# Nanobody substitutions against a putative HTH-type regulator

The target is a putative bacterial helix-turn-helix (HTH) transcriptional regulator, possibly a single domain of it. Its site combines helix and loop residues near both ends of the chain, mixing hydrophobic and charged side chains. All structures and binding outcomes here are model outputs, not measurements.

Target: MKIMRRELAGESPIKLWREYRSLTQQELAKKAAISKPYLSQIETGKRQGKVETLSAIARALDVPLDVLVD

Starting nanobody: QVQLVETGGGLVQAGGSLRLSCVASGGTFRIKVMGWFRQAPGKERDFVAGIYWSIPITYYQDSVKGRFTISRDNAKNTVYLQMNSLKPEDTAVYYCKARIRLLDGPPRSDVVWGRGTLVTVSS

A model of the two together, with the target as the first chain:
Amino acid sequence: MKIMRRELAGESPIKLWREYRSLTQQELAKKAAISKPYLSQIETGKRQGKVETLSAIARALDVPLDVLVD
Amino acid sequence: QVQLVETGGGLVQAGGSLRLSCVASGGTFRIKVMGWFRQAPGKERDFVAGIYWSIPITYYQDSVKGRFTISRDNAKNTVYLQMNSLKPEDTAVYYCKARIRLLDGPPRSDVVWGRGTLVTVSS
């Protein structure tokens, strides 16, 4: 498991866990009931995402929310 | 402005133990994850162990599992590495690394290295 090494390198936590779960952005966006463009903006840091949105993403990835937020 | 300072390195006989500490200080920040890396002579810096700051998730390189334990004291902004059953191949400079959120200006994330502490394990 390489997640902590990549997180310590500065990569997006949402992207890391999405890739760990073998999900595309489209698949995760569908599971979290958000648009793919919105997810992409959250992953790149262009949008911060609302707490409700981040919680939906955490549930879709089956991880605690604290892992995904900075 | 944020600095990581490692302590606890030294010379120890094979089979012995050492405890490393790393303190994060300087400015206003939140720690998200901290970890330990090591660099043996002639080799690249390699991941050893990591710990999330707000949840009980840790990760270890296979070669140190069962011998090394990472832990944290959130009140002191300190991460520890308890190293037991040390072997000569554990000889390296051990570096602390942290992912932080800087709060004393526009909020942003940063990744910070410590200066390193030398661990020498003699046979």

Numbering is sequential along each chain, not by antibody convention. Initially, binder V33, F37, Y52, I57 and V111 cover the patch around target M4 and L8, while binder K32 and R99 meet the acidic target residues E7 and D70.

## 1. Y59→E and R99→A

With Y59→E and R99→A in place, the target is predicted to be engaged about as well as by the starting design. In CDR2, glutamate keeps tyrosine's packing against target M1 and M4 and adds hydrogen bonds to the backbone of K2 and M4. In CDR3, alanine gives up arginine's backbone hydrogen bonds and its salt bridge to target D70. Gain and loss may cancel, and neither substitution is kept.

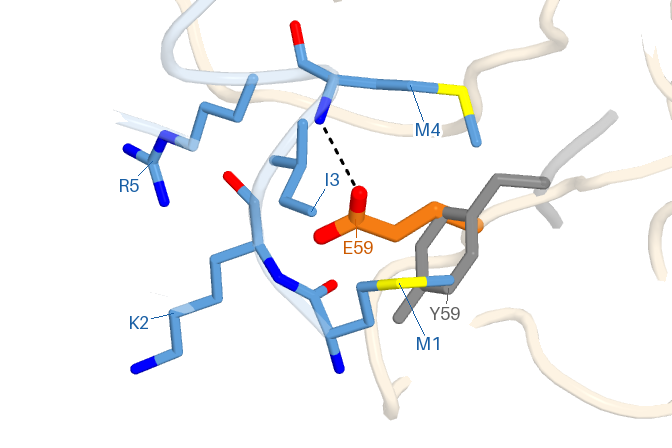
Y59→E beside target M1, K2 and M4, with the old side chain gray, the new one orange and target residues blue. Each close-up shows one of several predicted models, with close polar atoms joined by dashes; the text follows the consensus of the predictions, so the two can differ.

## 2. G35→F and S109→K

With G35→F and S109→K, the modelled binder appears to bind less tightly. Binder G35 lies at the edge of target L8, and binder S109 hydrogen-bonds to target D70. The mutant cannot be placed reliably, so crowding by the ring and loss of that bond remain only possible causes.

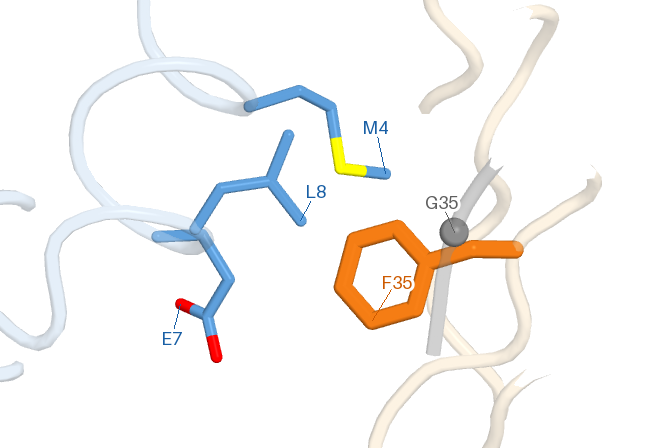
G35→F near target M4, E7 and L8.

## 3. K32→Y and R99→S

The model suggests that K32→Y with R99→S greatly loosens binding relative to the starting design. Both original side chains form salt bridges with target D70, and the lysine also pairs with target E7. The mutant's pose is uncertain, but removing both positive charges plausibly leaves this acidic patch poorly matched.

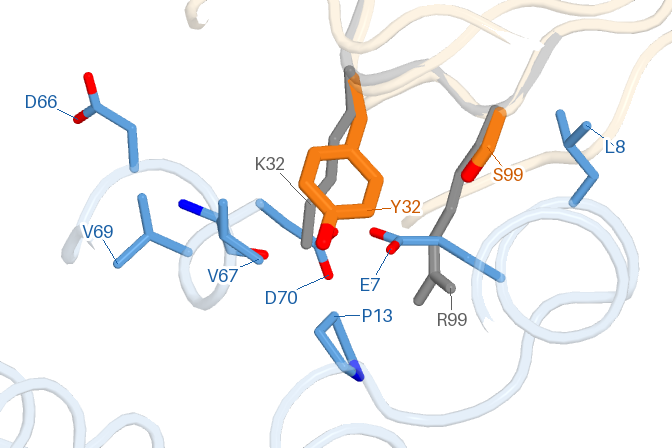
K32→Y and R99→S, laid onto the earlier pose, near target E7 and D70.

## 4. Y52→L

Upon Y52→L, the binder is predicted to lose much of its affinity. This CDR2 tyrosine rests against target M4, E7 and V67 and hydrogen-bonds to E7. No dependable pose emerges with leucine, which is hydrophobic but lacks the flat ring and hydroxyl; either could matter.

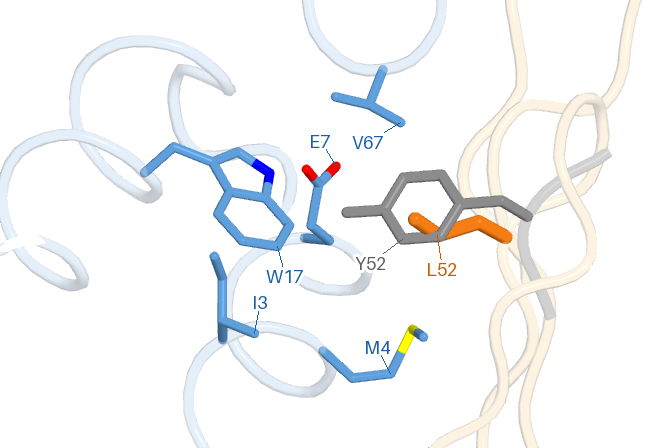
Y52→L among target M4, E7 and V67.

## 5. T58→F and R99→S

As for T58→F with R99→S, the mutant is expected to bind more loosely. Binder T58 only grazes target M4, whereas binder R99 bonds to target D70 and the backbone of E7 and E11. The new contacts are unresolved. Since mutant 1 tolerates losing arginine alongside a different substitution, serine cannot simply take the blame.

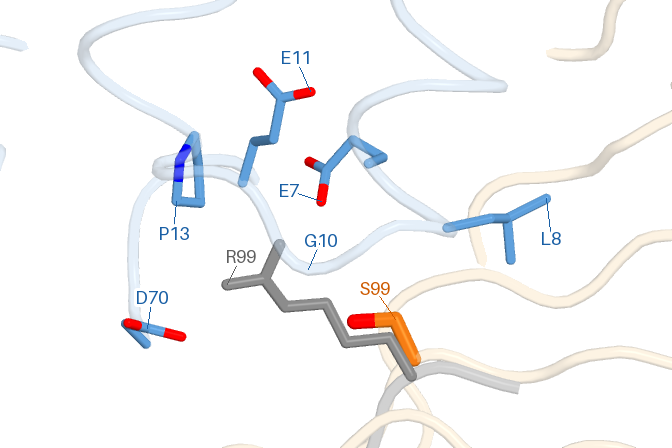
R99→S near target E7, E11 and D70.

## 6. I57→M

The calculations indicate that I57→M favors complex formation. Isoleucine at this CDR2 position contacts only target M4, while methionine also reaches target M1, I3 and W17. Its longer, flexible side chain probably fits more of this hydrophobic surface. Elsewhere, binder R30 gains a salt bridge to target D66, and binder S109 gains packing against target D70 as binder K32 loses it. This mutant becomes the best design so far.

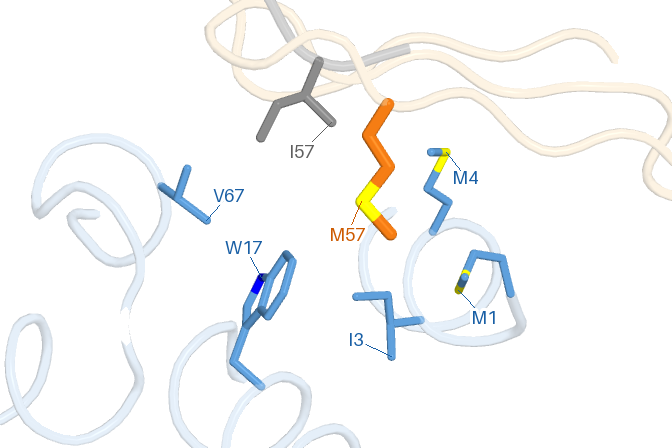
I57→M beside target M1, I3, M4 and W17.

## 7. V33→F and S54→N

With V33→F and S54→N in place, predicted engagement is far worse than for the best design so far. Binder V33 sits against target E7 and L8, while binder S54 just brushes target D66 and V67. Phenylalanine may overfill valine's space, but with paired substitutions and no reliable pose, the cause stays open.

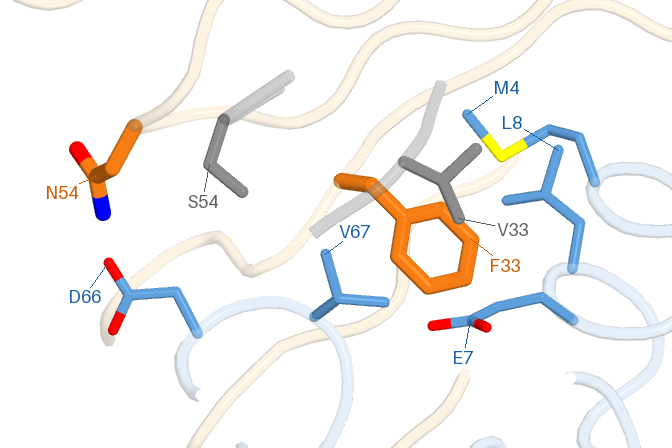
V33→F and S54→N near target E7, L8, D66 and V67.

## 8. G50→D

With G50→D, the binder appears in the model to bind far less tightly. This CDR2 glycine makes only marginal contact with target M4. The mutant has no trustworthy pose; aspartate plausibly forces bulk and charge against a hydrophobic surface, where shedding water is costly.

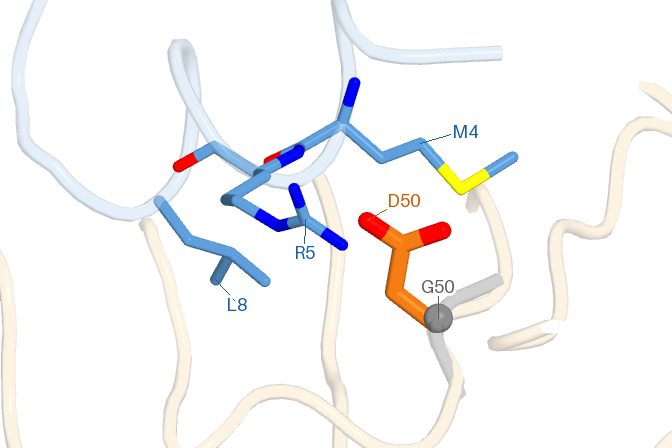
G50→D, laid onto the earlier pose, near target M4, R5 and L8.

## 9. V111→D

The model suggests that V111→D sharply loosens binding versus the best design so far. This CDR3 valine leans on target L8. Although the mutant's placement is uncertain, a carboxylate is probably a poor partner for that leucine's hydrocarbon side chain.

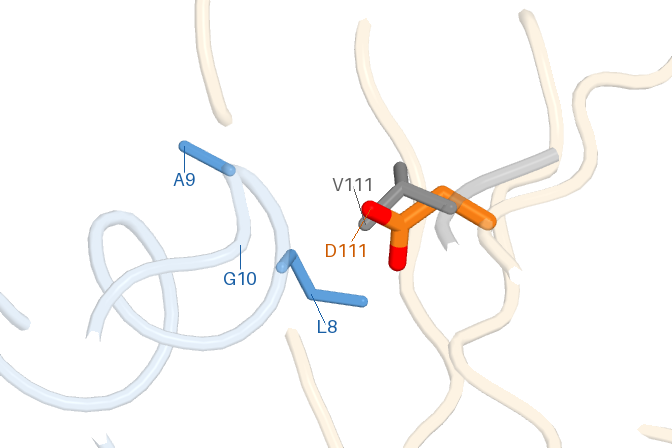
V111→D beside target L8, A9 and G10.

## 10. G35→L

Upon G35→L, computed affinity falls steeply. The CDR1 glycine hardly contacts target L8, and leucine yields no credible pose. Together with the phenylalanine in mutant 2, this suggests that sparse contact here does not mean spare room, even for a hydrophobic group.

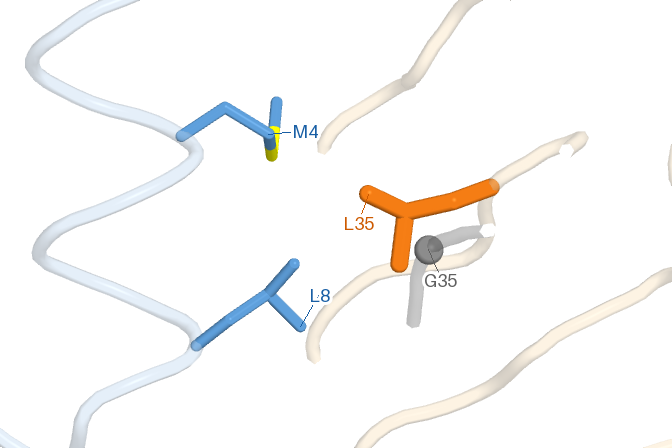
G35→L near target M4 and L8.

## 11. G50→D and Y52→F

For G50→D with Y52→F, the prediction is much looser binding. In the best design so far, binder Y52 lies against target I3, M4, E7 and W17, hydrogen-bonding to E7 and W17. Phenylalanine lacks the hydroxyl, and the mutant's contacts are unresolved. However, G50→D near target M4 is very damaging alone, so the hydroxyl's value cannot be read from this pair.

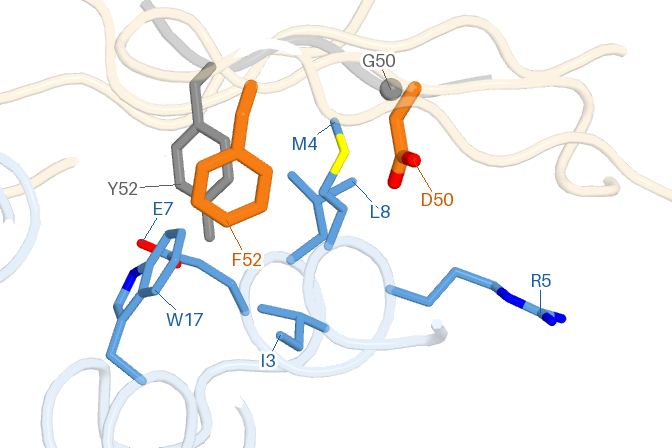
Y52→F and G50→D near target M4, E7 and W17.

## 12. R99→K

The calculations indicate that R99→K is roughly neutral toward complex formation. Lysine keeps the salt bridge to target D70 and the hydrogen bond to the E11 backbone, and adds a salt bridge to target E7. Packing against target G10 and P13 disappears, along with some contacts elsewhere. Better charge pairing may offset those losses. The substitution is not adopted here.

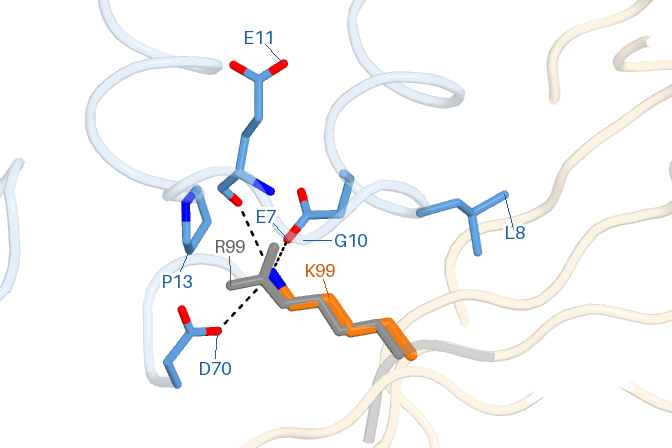
R99→K among target E7, E11, P13 and D70.

## 13. Y52→M

With Y52→M in place, modelled engagement is worse than for the best design so far. Methionine retains contact with target M4 alone, losing tyrosine's packing against I3, E7 and W17 and its hydrogen bonds. Binder R99 trades packing for a salt bridge at target E7. As with leucine, hydrophobicity alone seems insufficient to replace the tyrosine.

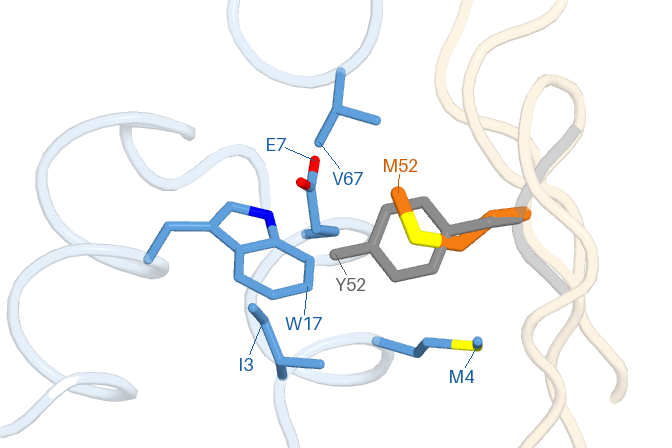
Y52→M beside target I3, M4, E7 and W17.

## 14. A98→M and R99→K

With A98→M and R99→K, the binder is predicted to bind more tightly. Lysine again pairs with target E7 and D70. Because R99→K alone is about neutral, the gain seems to require methionine, by itself or together with lysine. The contacts do not explain it: binder residue 98 scarcely meets target L8 before or after, and binder Y52 loses its hydrogen bond to target W17. Both substitutions are carried forward with I57→M.

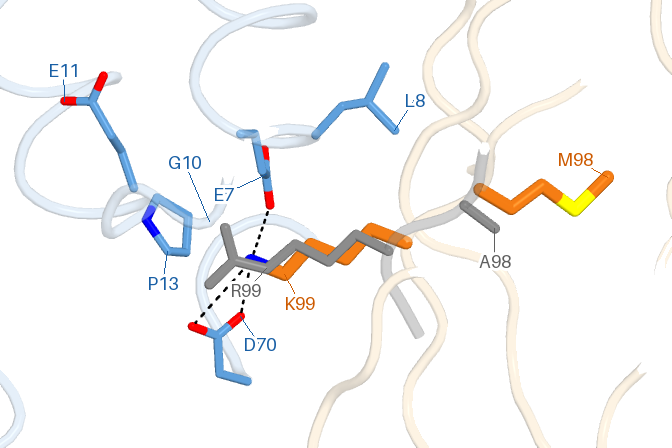
R99→K and A98→M near target E7, L8 and D70.

## 15. M34→I and V111→I

The modelled complex suggests that M34→I with V111→I tightens binding versus the best design so far. Binder V111 now only skims target L8, and the larger isoleucine restores packing there. Binder residue 34 stays peripheral to that leucine, while binder Y52 switches its hydrogen bond from target E7 to W17. Fuller hydrophobic contact is a plausible cause, though neither substitution is tested alone. Both are kept.

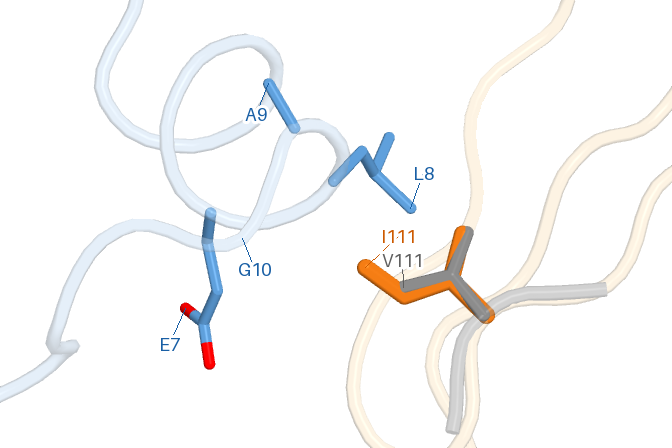
V111→I beside target L8 and A9.

## 16. G35→D and I51→P

Upon G35→D and I51→P, the binder suffers a large loss of predicted affinity. The original residues make only glancing contact with target L8 and M4, respectively, and the mutant's pose is unreliable. Aspartate may crowd position 35, as suspected for phenylalanine and leucine, while proline could distort the strand entering CDR2.

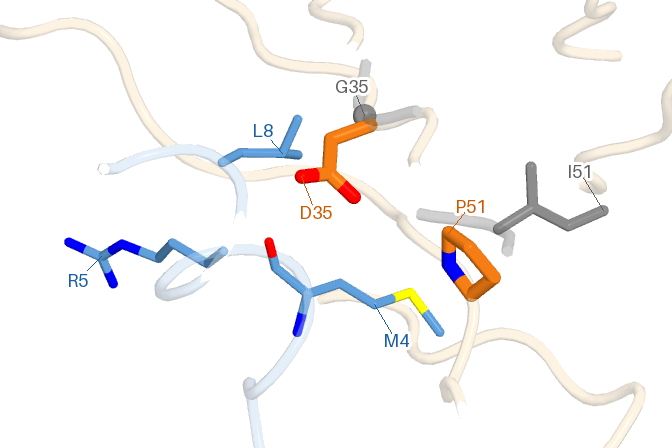
G35→D and I51→P, laid onto the earlier pose, near target M4, R5 and L8.

## 17. V33→P and M57→K

As for V33→P with M57→K, the mutant is computed to bind far more loosely. Proline keeps valine's contacts with target M4, E7 and L8. Lysine abandons methionine's packing against target I3, M4, W17 and Y20, merely brushing Y20, and binder K32 loses its salt bridge to target D70. Uncovering the hydrophobic patch probably hurts, though proline may also disturb the CDR1 backbone. Neither is kept.

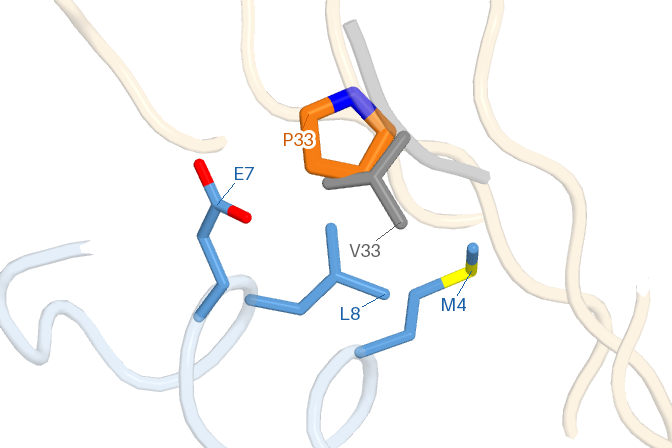
V33→P beside target M4, E7 and L8.

## Final design and what the target wants

The best design overall is mutant 15, carrying M34→I, I57→M, A98→M, R99→K and V111→I. It is predicted to bind far better than the start, with a confidently modelled interface.

Final nanobody: QVQLVETGGGLVQAGGSLRLSCVASGGTFRIKVIGWFRQAPGKERDFVAGIYWSIPMTYYQDSVKGRFTISRDNAKNTVYLQMNSLKPEDTAVYYCKMKIRLLDGPPRSDIVWGRGTLVTVSS

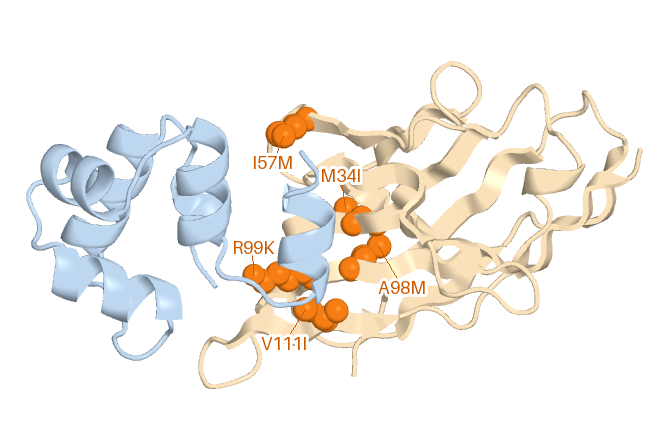
The final complex, with the target pale blue, the binder pale orange and side chains that differ from the start as orange spheres.

The predictions favor a closely fitted hydrophobic center. Binder position 57 suits a long, flexible methionine spanning target I3, M4, W17 and Y20, and position 52 suits tyrosine, which both packs and hydrogen-bonds. Binder V33, F37 and I111 supply nonpolar cover for target L8. Binder I34 and M98 belong to favored pairs but make little direct contact.

Around this center, the favored designs match acids with positive side chains: binder R30 with target D66, binder K32 with target D70, and binder K99 with target E7 and D70. Lysine and arginine perform similarly at binder position 99 when compared directly.

The predictions argue against bulk at binder G35, aspartate at positions 50 or 111, and leucine or methionine at 52. On the weaker evidence of paired substitutions, they also discourage lysine at 57, phenylalanine or proline at 33, and removing the positive charges at 32 and 99 together.